# Minibinder variants against a Sulfolobaceae HEPN domain-containing protein

The target is a HEPN domain-containing protein from Sulfolobaceae.

Target sequence, possibly one domain of the protein: MGSYDDVSRLLRRAEKFRKDAINAYNEGYYDISCFYAEQAVQLRIKAYMLRNLGFIPRIHGIRDLLSIIYKYTRDKKIMEFISENRDLLKELEEGYTETRYGSIDYTEEDAKECLNIMEKLFNLI

Starting binder: SAKKAAARLIDFRQNLLEWIDELEEEYKGVENGVEEAKKYMKEGREYVNSKEFQEQLKKAEKEGDEKEVLKLFYQVFKYFLLIEKAK

Here is the predicted structure of the unmutated complex.
Amino acid sequence: MGSYDDVSRLLRRAEKFRKDAINAYNEGYYDISCFYAEQAVQLRIKAYMLRNLGFIPRIHGIRDLLSIIYKYTRDKKIMEFISENRDLLKELEEGYTETRYGSIDYTEEDAKECLNIMEKLFNLI
Amino acid sequence: SAKKAAARLIDFRQNLLEWIDELEEEYKGVENGVEEAKKYMKEGREYVNSKEFQEQLKKAEKEGDEKEVLKLFYQVFKYFLLIEKAK
């Protein structure tokens, strides 16, 4: 009953985080940039799942969420994306759950990679 | 610069407060299963509205202390993560 509104809200929040990730990168705050990129990706995936599958599972791993999308849609582009970007998705995923509380120095190149995978995902789904 | 970092923190603070407002509306009338999230929502709002936070941010910006502004940013971000994991 409210799932359409929930999809629109998730997409709006995802786009805001995407823009914030890019702005943080341009201002030289590379850890913050990856942080926003991770949130943008999480929200975009959840919006896609809610719209196309009708549910969002209680799972937090980006790769696990994408695997569920592939299972239900059989869209080979999803499987190709996972396989081509396995390590980058793992690194982005770890930033969400673990490395924010650790003292990890993000470089400009790290942030570029975060933004690149974010943009690829936004173009995929 | 401390000024750019402070602008980033102020924007993130607003995002957190707006998100908490949205969750409070979503949780309206829901008393079970959301207690931990409600706790961190309350604590996060209280922190970013506190006199201590506001004075620390003003001082750090006045002194050009970008490092201190970023420390404040990560304290606010901690609440975002706690709420996200709890909801």
């Amino acid at each position: 009953m409210g799932s359409y509104d929930d999809v629109s809200r998730l997409l709006r929040r995802a786009e805001k985080f995407r823009k914030d990730a890019i702005n943080a990168y341009n201002e030289g705050y590379y850890d913050i940039s990856c942080f926003y990129a991770e949130q943008a990706v999480q929200l975009r995936i959840k919006a896609y799942m809610l719209r196309n599958l009708g549910f969002i599972p209680r799972i937090h791993g980006i790769r696990d969420l994408l695997s569920i999308i592939y299972k239900y849609t059989r869209d080979k582009k999803i499987m190709e994306f996972i396989s081509e970007n396995r390590d980058l998705l793992k690194e982005l995923e770890e930033g969400y759950t673990e490395t924010r509380y650790g003292s990890i120095d993000y470089t400009e190149e790290d942030a570029k990679e975060c933004l690149n995978i974010m943009e690829k995902l936004f173009n995929l789904i | 610069s401390a000024k750019k970092a402070a602008a980033r923190l102020i924007d993130f603070r607003q995002n957190l407060l707006e998100w908490i407002d949205e969750l409070e509306e979503e949780y309206k009338g829901v008393e079970n299963g959301v207690e931990e999230a409600k706790k961190y929502m309350k604590e996060g709002r209280e922190y970013v509205n506190s006199k201590e936070f506001q004075e620390q941010l003003k001082k750090a910006e006045k002194e050009g202390d970008e490092k201190e502004v970023l420390k404040l940013f990560y304290q606010v971000f901690k609440y975002f993560l706690l709420i996200e994991k709890a909801k």

All structures and binding effects described here, however plausible, are computed and have not been measured.

## Candidate 1: K85A

K85A, in binder helix 4, ranks worse than the starting design, which remains the parent. Lys85 has no steady contact with the target, and the alanine variant cannot be placed reliably, so the contacts do not explain the loss.

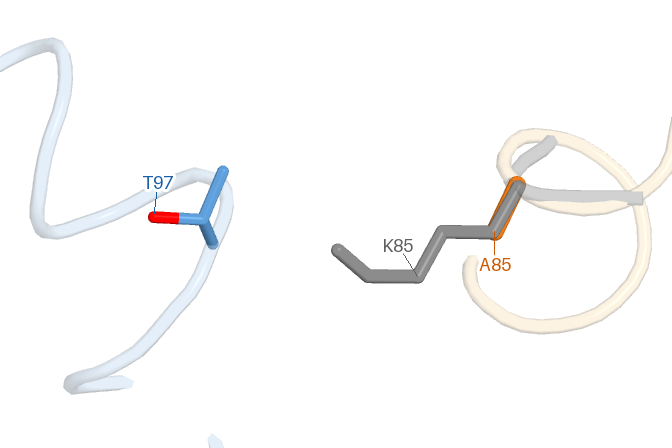
K85A overlaid on the parent's pose near target Thr97, with the old side chain gray, the new one orange and the target blue. Dashes in these pictures mark polar contacts in a single prediction; some don't hold up in repeat predictions, and the text doesn't count them.

## Candidate 2: F73N

The predicted effect of F73N in helix 4 is negative. The parent's Phe73 rests against target Ile32, whereas the candidate has no dependable pose. A small polar amide is probably a poor replacement for a ring beside this aliphatic side chain.

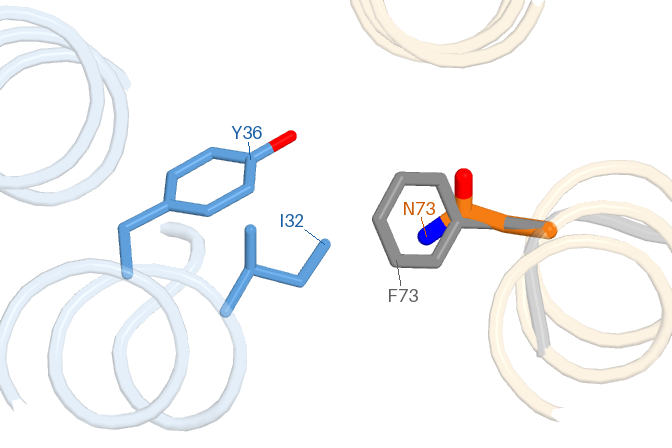
F73N overlaid on the parent's pose, with target Ile32 and Tyr36.

## Candidate 3: E66L

E66L, also in helix 4, is expected to hurt. Binder Glu66 both packs against target Tyr29 and hydrogen-bonds to it. A leucine side chain cannot make that bond, which may account for the loss, although the candidate's pose is uncertain.

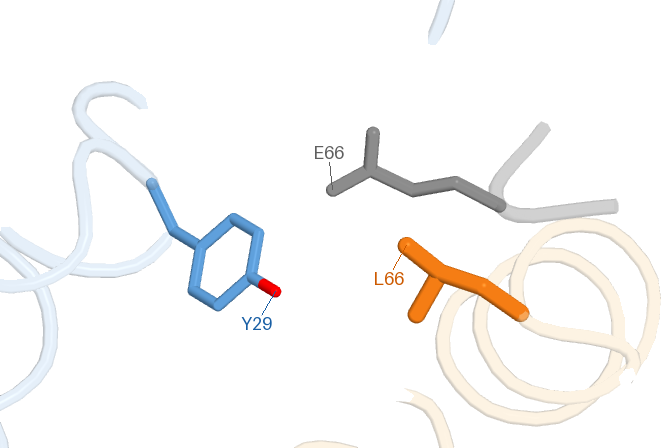
E66L beside target Tyr29.

## Candidate 4: W19Y, E22W, E66F

Predicted affinity falls when W19Y and E22W in helix 1 are combined with E66F in helix 4. In the parent, Trp19 grazes target Arg13, Glu22 packs and forms a salt bridge with target Arg9, and Glu66 bonds to target Tyr29. Losing the carboxylates is a plausible cost, but no reliable pose emerges and the substitutions cannot be judged separately.

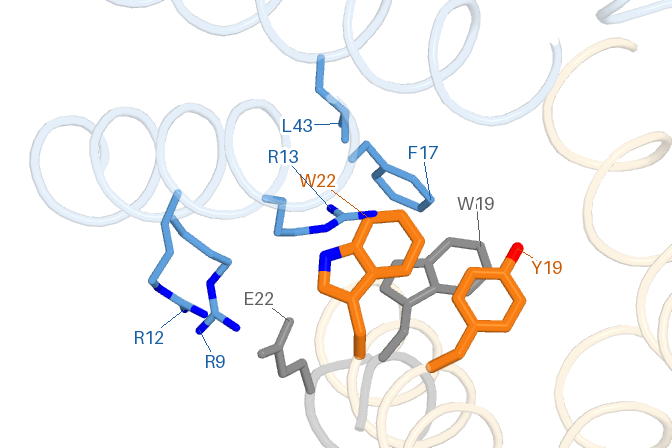
E22W and W19Y overlaid on the parent's pose near target Arg9, Arg13 and Phe17.

## Candidate 5: R8K

R8K in helix 1 is predicted to be deleterious. Binder Arg8 lies against target Asn23, Ala24 and Tyr36 and forms a salt bridge with Glu27. Lysine keeps the charge yet gives no trustworthy pose, suggesting that a positive charge alone is not enough here.

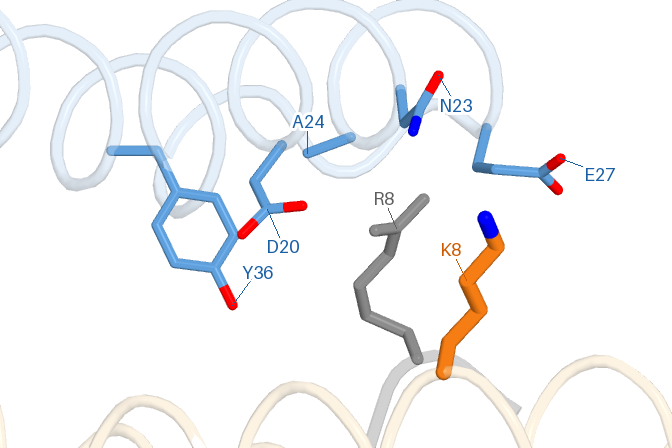
R8K with target Asn23, Ala24, Glu27 and Tyr36.

## Candidate 6: R8M

R8M ranks far better and becomes the parent. Binder Met8 gives up arginine's salt bridge to target Glu27 and its packing on Asn23 and Tyr36, keeps Ala24, and reaches Tyr29 and Ile32. Binder Phe77 also gains contact with target Ile32 and Tyr36. A flexible, uncharged side chain appears to suit this largely nonpolar patch well enough to outweigh the lost ion pair.

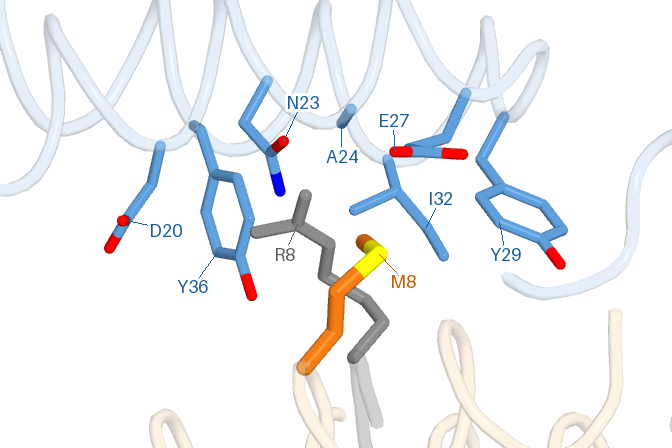
R8M among target Ala24, Glu27, Tyr29 and Ile32.

## Candidate 7: M8R, N15D, Y74R

Together, M8R, N15D and Y74R have a strongly negative predicted effect. Binder Arg8 trades methionine's packing for the salt bridge to target Glu27. In helix 1, Asp15 pairs with target Lys16, which Asn15 only brushes, but sits near the like-charged Asp20. In helix 4, Arg74 forms a salt bridge with target Asp31, replacing tyrosine's hydrogen bond there and its contact with Gly102.

Binder Lys4 also loses its salt bridge to target Glu27. Undoing R8M probably contributes to the drop, and the new ion pairs do not compensate.

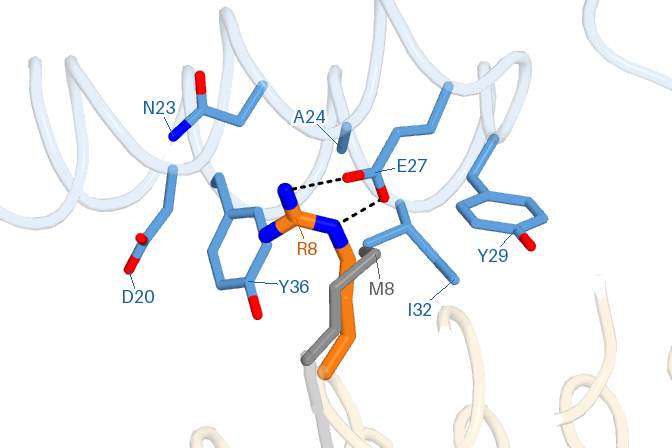
M8R with target Ala24, Glu27, Tyr29 and Ile32.

## Candidate 8: A5Y

With A5Y in helix 1, predicted affinity falls sharply. Both alanine and tyrosine pack against target Tyr29, but the pose shifts. Binder Glu66 loses its hold on Tyr29 and binder Phe77 leaves target Tyr36, while binder Lys87 meets target His60. The ring seems too bulky for the space that alanine occupies.

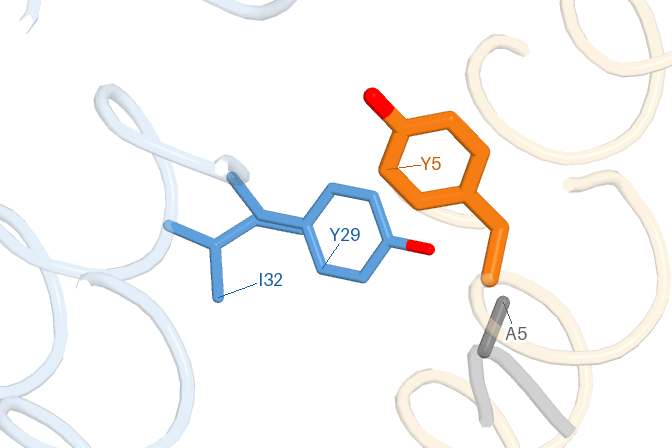
A5Y beside target Tyr29 and Ile32.

## Candidate 9: Y74F

Y74F ranks worse than the parent. Removing the hydroxyl ends the hydrogen bond to target Asp31, and the ring leaves Gly102 to lie against Asp31, Ile32 and Phe35. Nearby, binder Phe77 loses target Ile32 and Tyr36, and binder Leu81 loses target Phe35. The hydrogen bond may help to position this stretch of helix 4.

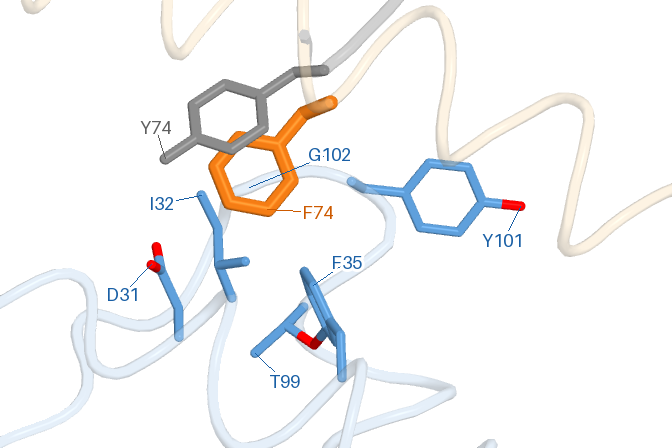
Y74F with target Asp31, Ile32, Phe35 and Gly102.

## Candidate 10: E22N, E26Q, E84A

E22N and E26Q in helix 1, with E84A in helix 4, are expected to hurt greatly. The parent's Glu22 and Glu84 form salt bridges with target Arg13 and Lys46 respectively, while its Glu26 has no stable partner. Removing these acids probably weakens attraction to the target's basic residues, though there is no credible pose to show which change matters.

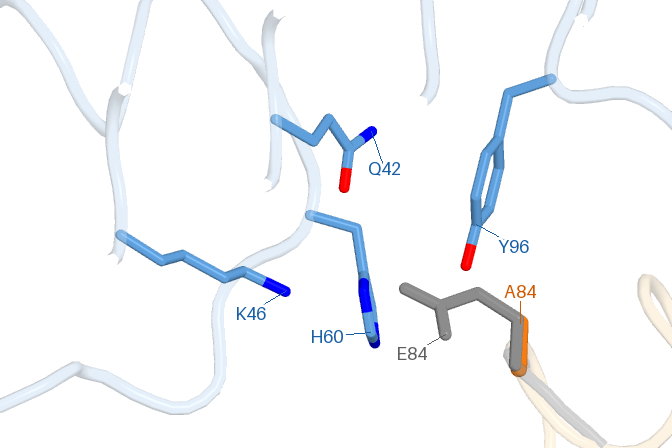
E84A overlaid on the parent's pose, with target Gln42, Lys46, His60 and Tyr96.

## Candidate 11: F12W, E26T, Y74Q

The combination of F12W, E26T and Y74Q ranks far worse. In the parent, Phe12 of helix 1 nestles among target Phe17, Phe35 and Tyr36, Glu26 makes no lasting contact, and Tyr74 bonds to target Asp31. Tryptophan may crowd the aromatic cluster and glutamine may lack tyrosine's reach, but the candidate's placement is too uncertain to check either idea.

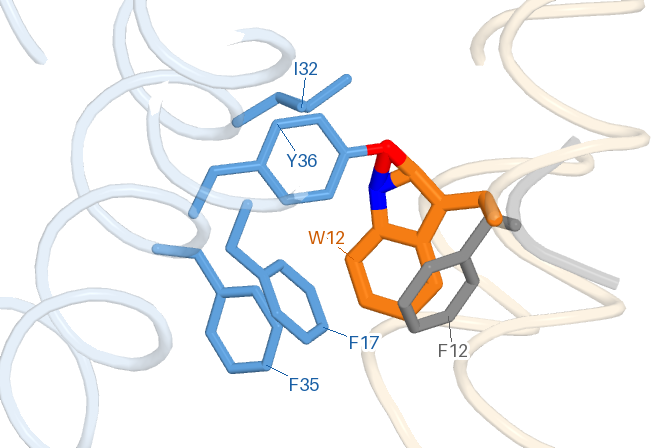
F12W among target Phe17, Ile32, Phe35 and Tyr36.

## Candidate 12: Y74H

Y74H is predicted to be about neutral, so the parent keeps tyrosine. Binder His74 preserves both the hydrogen bond to target Asp31 and the packing on Gly102. Taken with Y74F, this suggests that the position suits a ring able to donate a hydrogen bond.

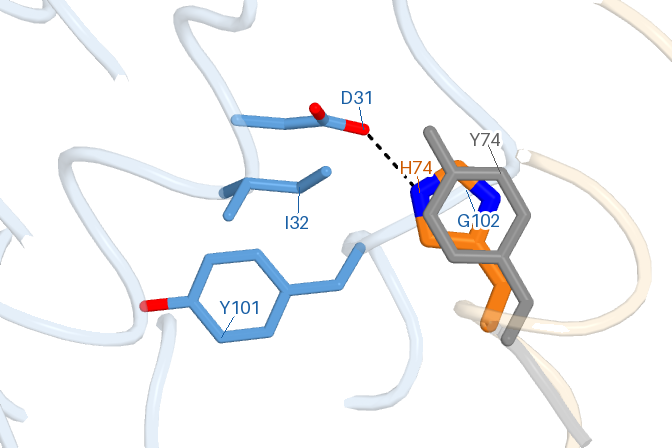
Y74H with target Asp31, Ile32, Tyr101 and Gly102.

## Candidate 13: M8L

For M8L, the predicted effect is negative. Binder Leu8 keeps target Tyr29 but loses methionine's contacts with Ala24 and Ile32. Binder Phe77 and Leu81 lose packing too, although Asn15 settles against target Lys16. Hydrophobicity alone seems insufficient, since the shorter, branched leucine covers less of the patch.

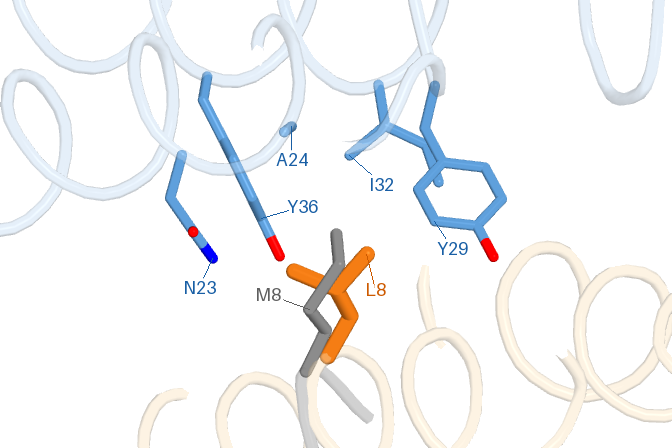
M8L near target Ala24, Tyr29 and Ile32.

## Candidate 14: K87S

Predicted affinity rises with K87S, at the binder's C-terminus, and the substitution is carried forward. Binder Lys87 lies close to target Lys46, whereas Ser87 just grazes target Arg58. Relief of charge repulsion is the likely benefit. Meanwhile, binder Glu84 exchanges its salt bridge with target Lys46 for a hydrogen bond to Gln39, and binder Phe77 loses target Tyr36.

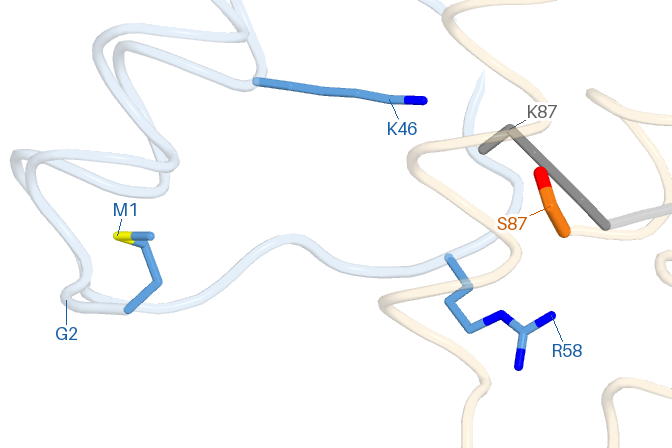
K87S with target Met1, Lys46 and Arg58.

## Candidate 15: S1I, L70F

S1I at the N-terminus and L70F in helix 4 are jointly predicted to be highly deleterious. Binder residue 1 keeps its backbone hydrogen bond to target Tyr29, and Phe70 adds target Ile32 to leucine's contact with Tyr29. Despite some gains elsewhere, binder Glu66 stops packing on Tyr29 and binder Tyr74 leaves target Gly102. Crowding around Tyr29 is possible, but the contacts do not clearly explain so large a loss.

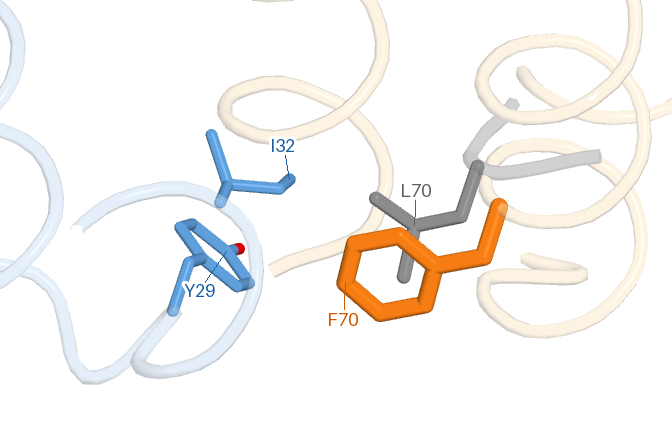
L70F beside target Tyr29 and Ile32.

## Candidate 16: G33W, F80I

Pairing G33W in a binder loop with F80I in helix 4 makes predicted affinity fall steeply. Binder Phe80 packs against target Phe17, Phe35 and Gln39, while Ile80 only skims Gln39, and binder Phe12 loses Phe35 as well. Binder Trp33 gives up glycine's faint contact with target Arg58. Thinner aromatic packing is a likely cause, though replacing a loop glycine could also strain the backbone.

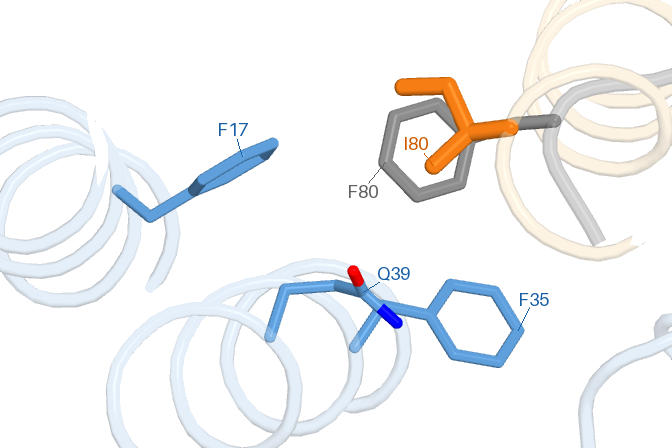
F80I with target Phe17, Phe35 and Gln39.

## Candidate 17: N15T, F80W

N15T with F80W is expected to help, and both enter the parent. Binder Trp80 retains phenylalanine's packing on target Phe17, Phe35 and Gln39 and adds a hydrogen bond to Gln39, presumably through its indole NH. Binder Thr15, like asparagine, lightly touches target Lys16 and Phe17, and now Arg13 too.

Binder Glu22 gains a salt bridge to target Arg13, and binder Glu84 a hydrogen bond to target Gln42. Tryptophan offers an appealing explanation, but neither substitution is tested alone.

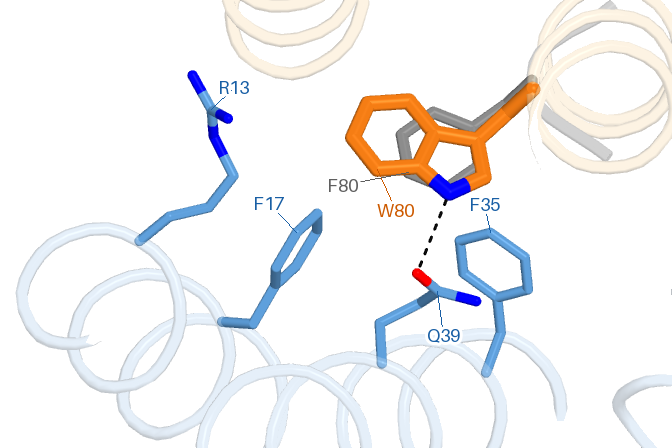
F80W among target Arg13, Phe17, Phe35 and Gln39.

## Candidate 18: M8F, F77I, K78N

The predicted effect of M8F, F77I and K78N is positive, and this candidate becomes the parent. Binder Phe8 keeps target Ala24 and Tyr29, releases Ile32, and extends over Asn23 and Glu27. In helix 4, Ile77 retains target Phe35 but not Ile32, and Asn78 brushes target Thr99, whereas Lys78 has no steady contact. The broad ring at position 8 may cover its patch well, but the gain belongs to the set.

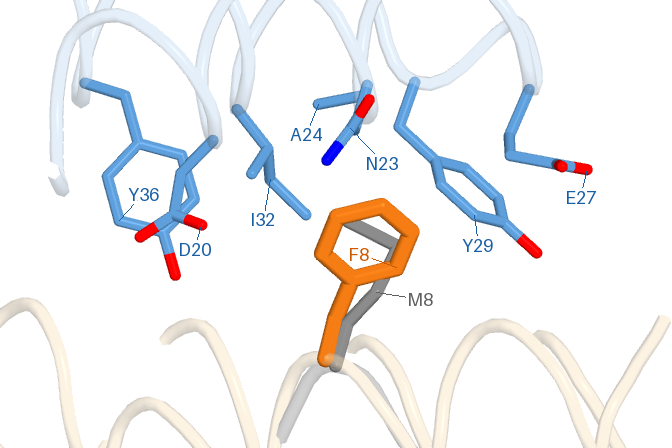
M8F with target Asn23, Ala24, Glu27 and Tyr29.

## Candidate 19: F12Y

F12Y ranks far worse and is not kept. Binder Tyr12 stays against target Phe17 and Phe35 but loses Tyr36. Other contacts rearrange: binder Phe8 takes up target Tyr36, for example, while binder Glu22 and Tyr74 lose packing on target Arg9 and Ile32 respectively. The added hydroxyl finds no hydrogen-bond partner on the target and is probably costly to bury among these rings.

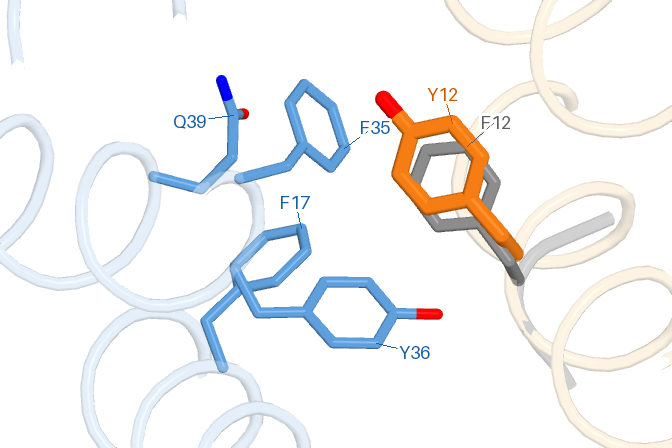
F12Y among target Phe17, Phe35, Tyr36 and Gln39.

## Final design

Candidate 18 is the best overall, ranking far better than the start, with a confidently predicted interface. Relative to the starting binder, it carries R8F, N15T, F77I, K78N, F80W and K87S.

Final binder: SAKKAAAFLIDFRQTLLEWIDELEEEYKGVENGVEEAKKYMKEGREYVNSKEFQEQLKKAEKEGDEKEVLKLFYQVINYWLLIEKAS

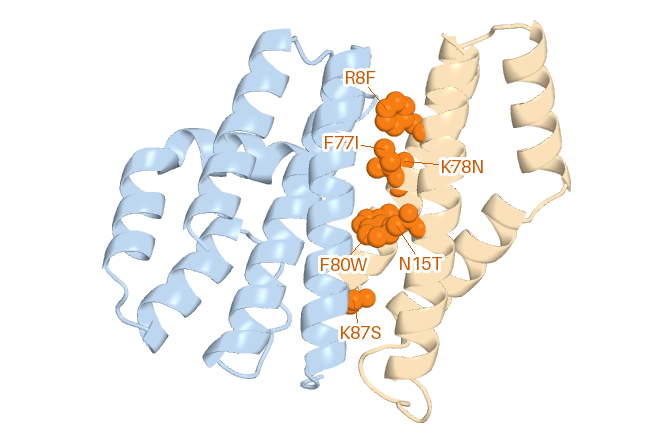
The final complex, with the target pale blue, the binder pale orange and side chains that differ from the start as orange spheres.

## What this target wants from a binder

The predictions favor a nonpolar face built from binder helices 1 and 4. Position 8 prefers a long or broad hydrophobic side chain over target Ala24 and Tyr29: methionine outranks arginine and leucine, and phenylalanine is part of the best combination. Target Phe17 and Phe35 are best met by phenylalanine at binder position 12 and a large aromatic at 80, with tryptophan favored as part of a pair of substitutions. Binder Phe73 covers target Ile32.

Around this core, the predictions favor specific polar partners. Binder position 74 suits tyrosine or histidine bonded to target Asp31, and position 66 suits glutamate bonded to target Tyr29. Glutamates at binder positions 22 and 84 also appear worth keeping, though that evidence comes from combined substitutions.

The predictions argue against a bulky ring at binder position 5, a hydroxyl on the ring at 12, a small polar residue at 73, and positive charge at 8 or 87. They also favor lysine over alanine at 85, for reasons the contacts do not reveal.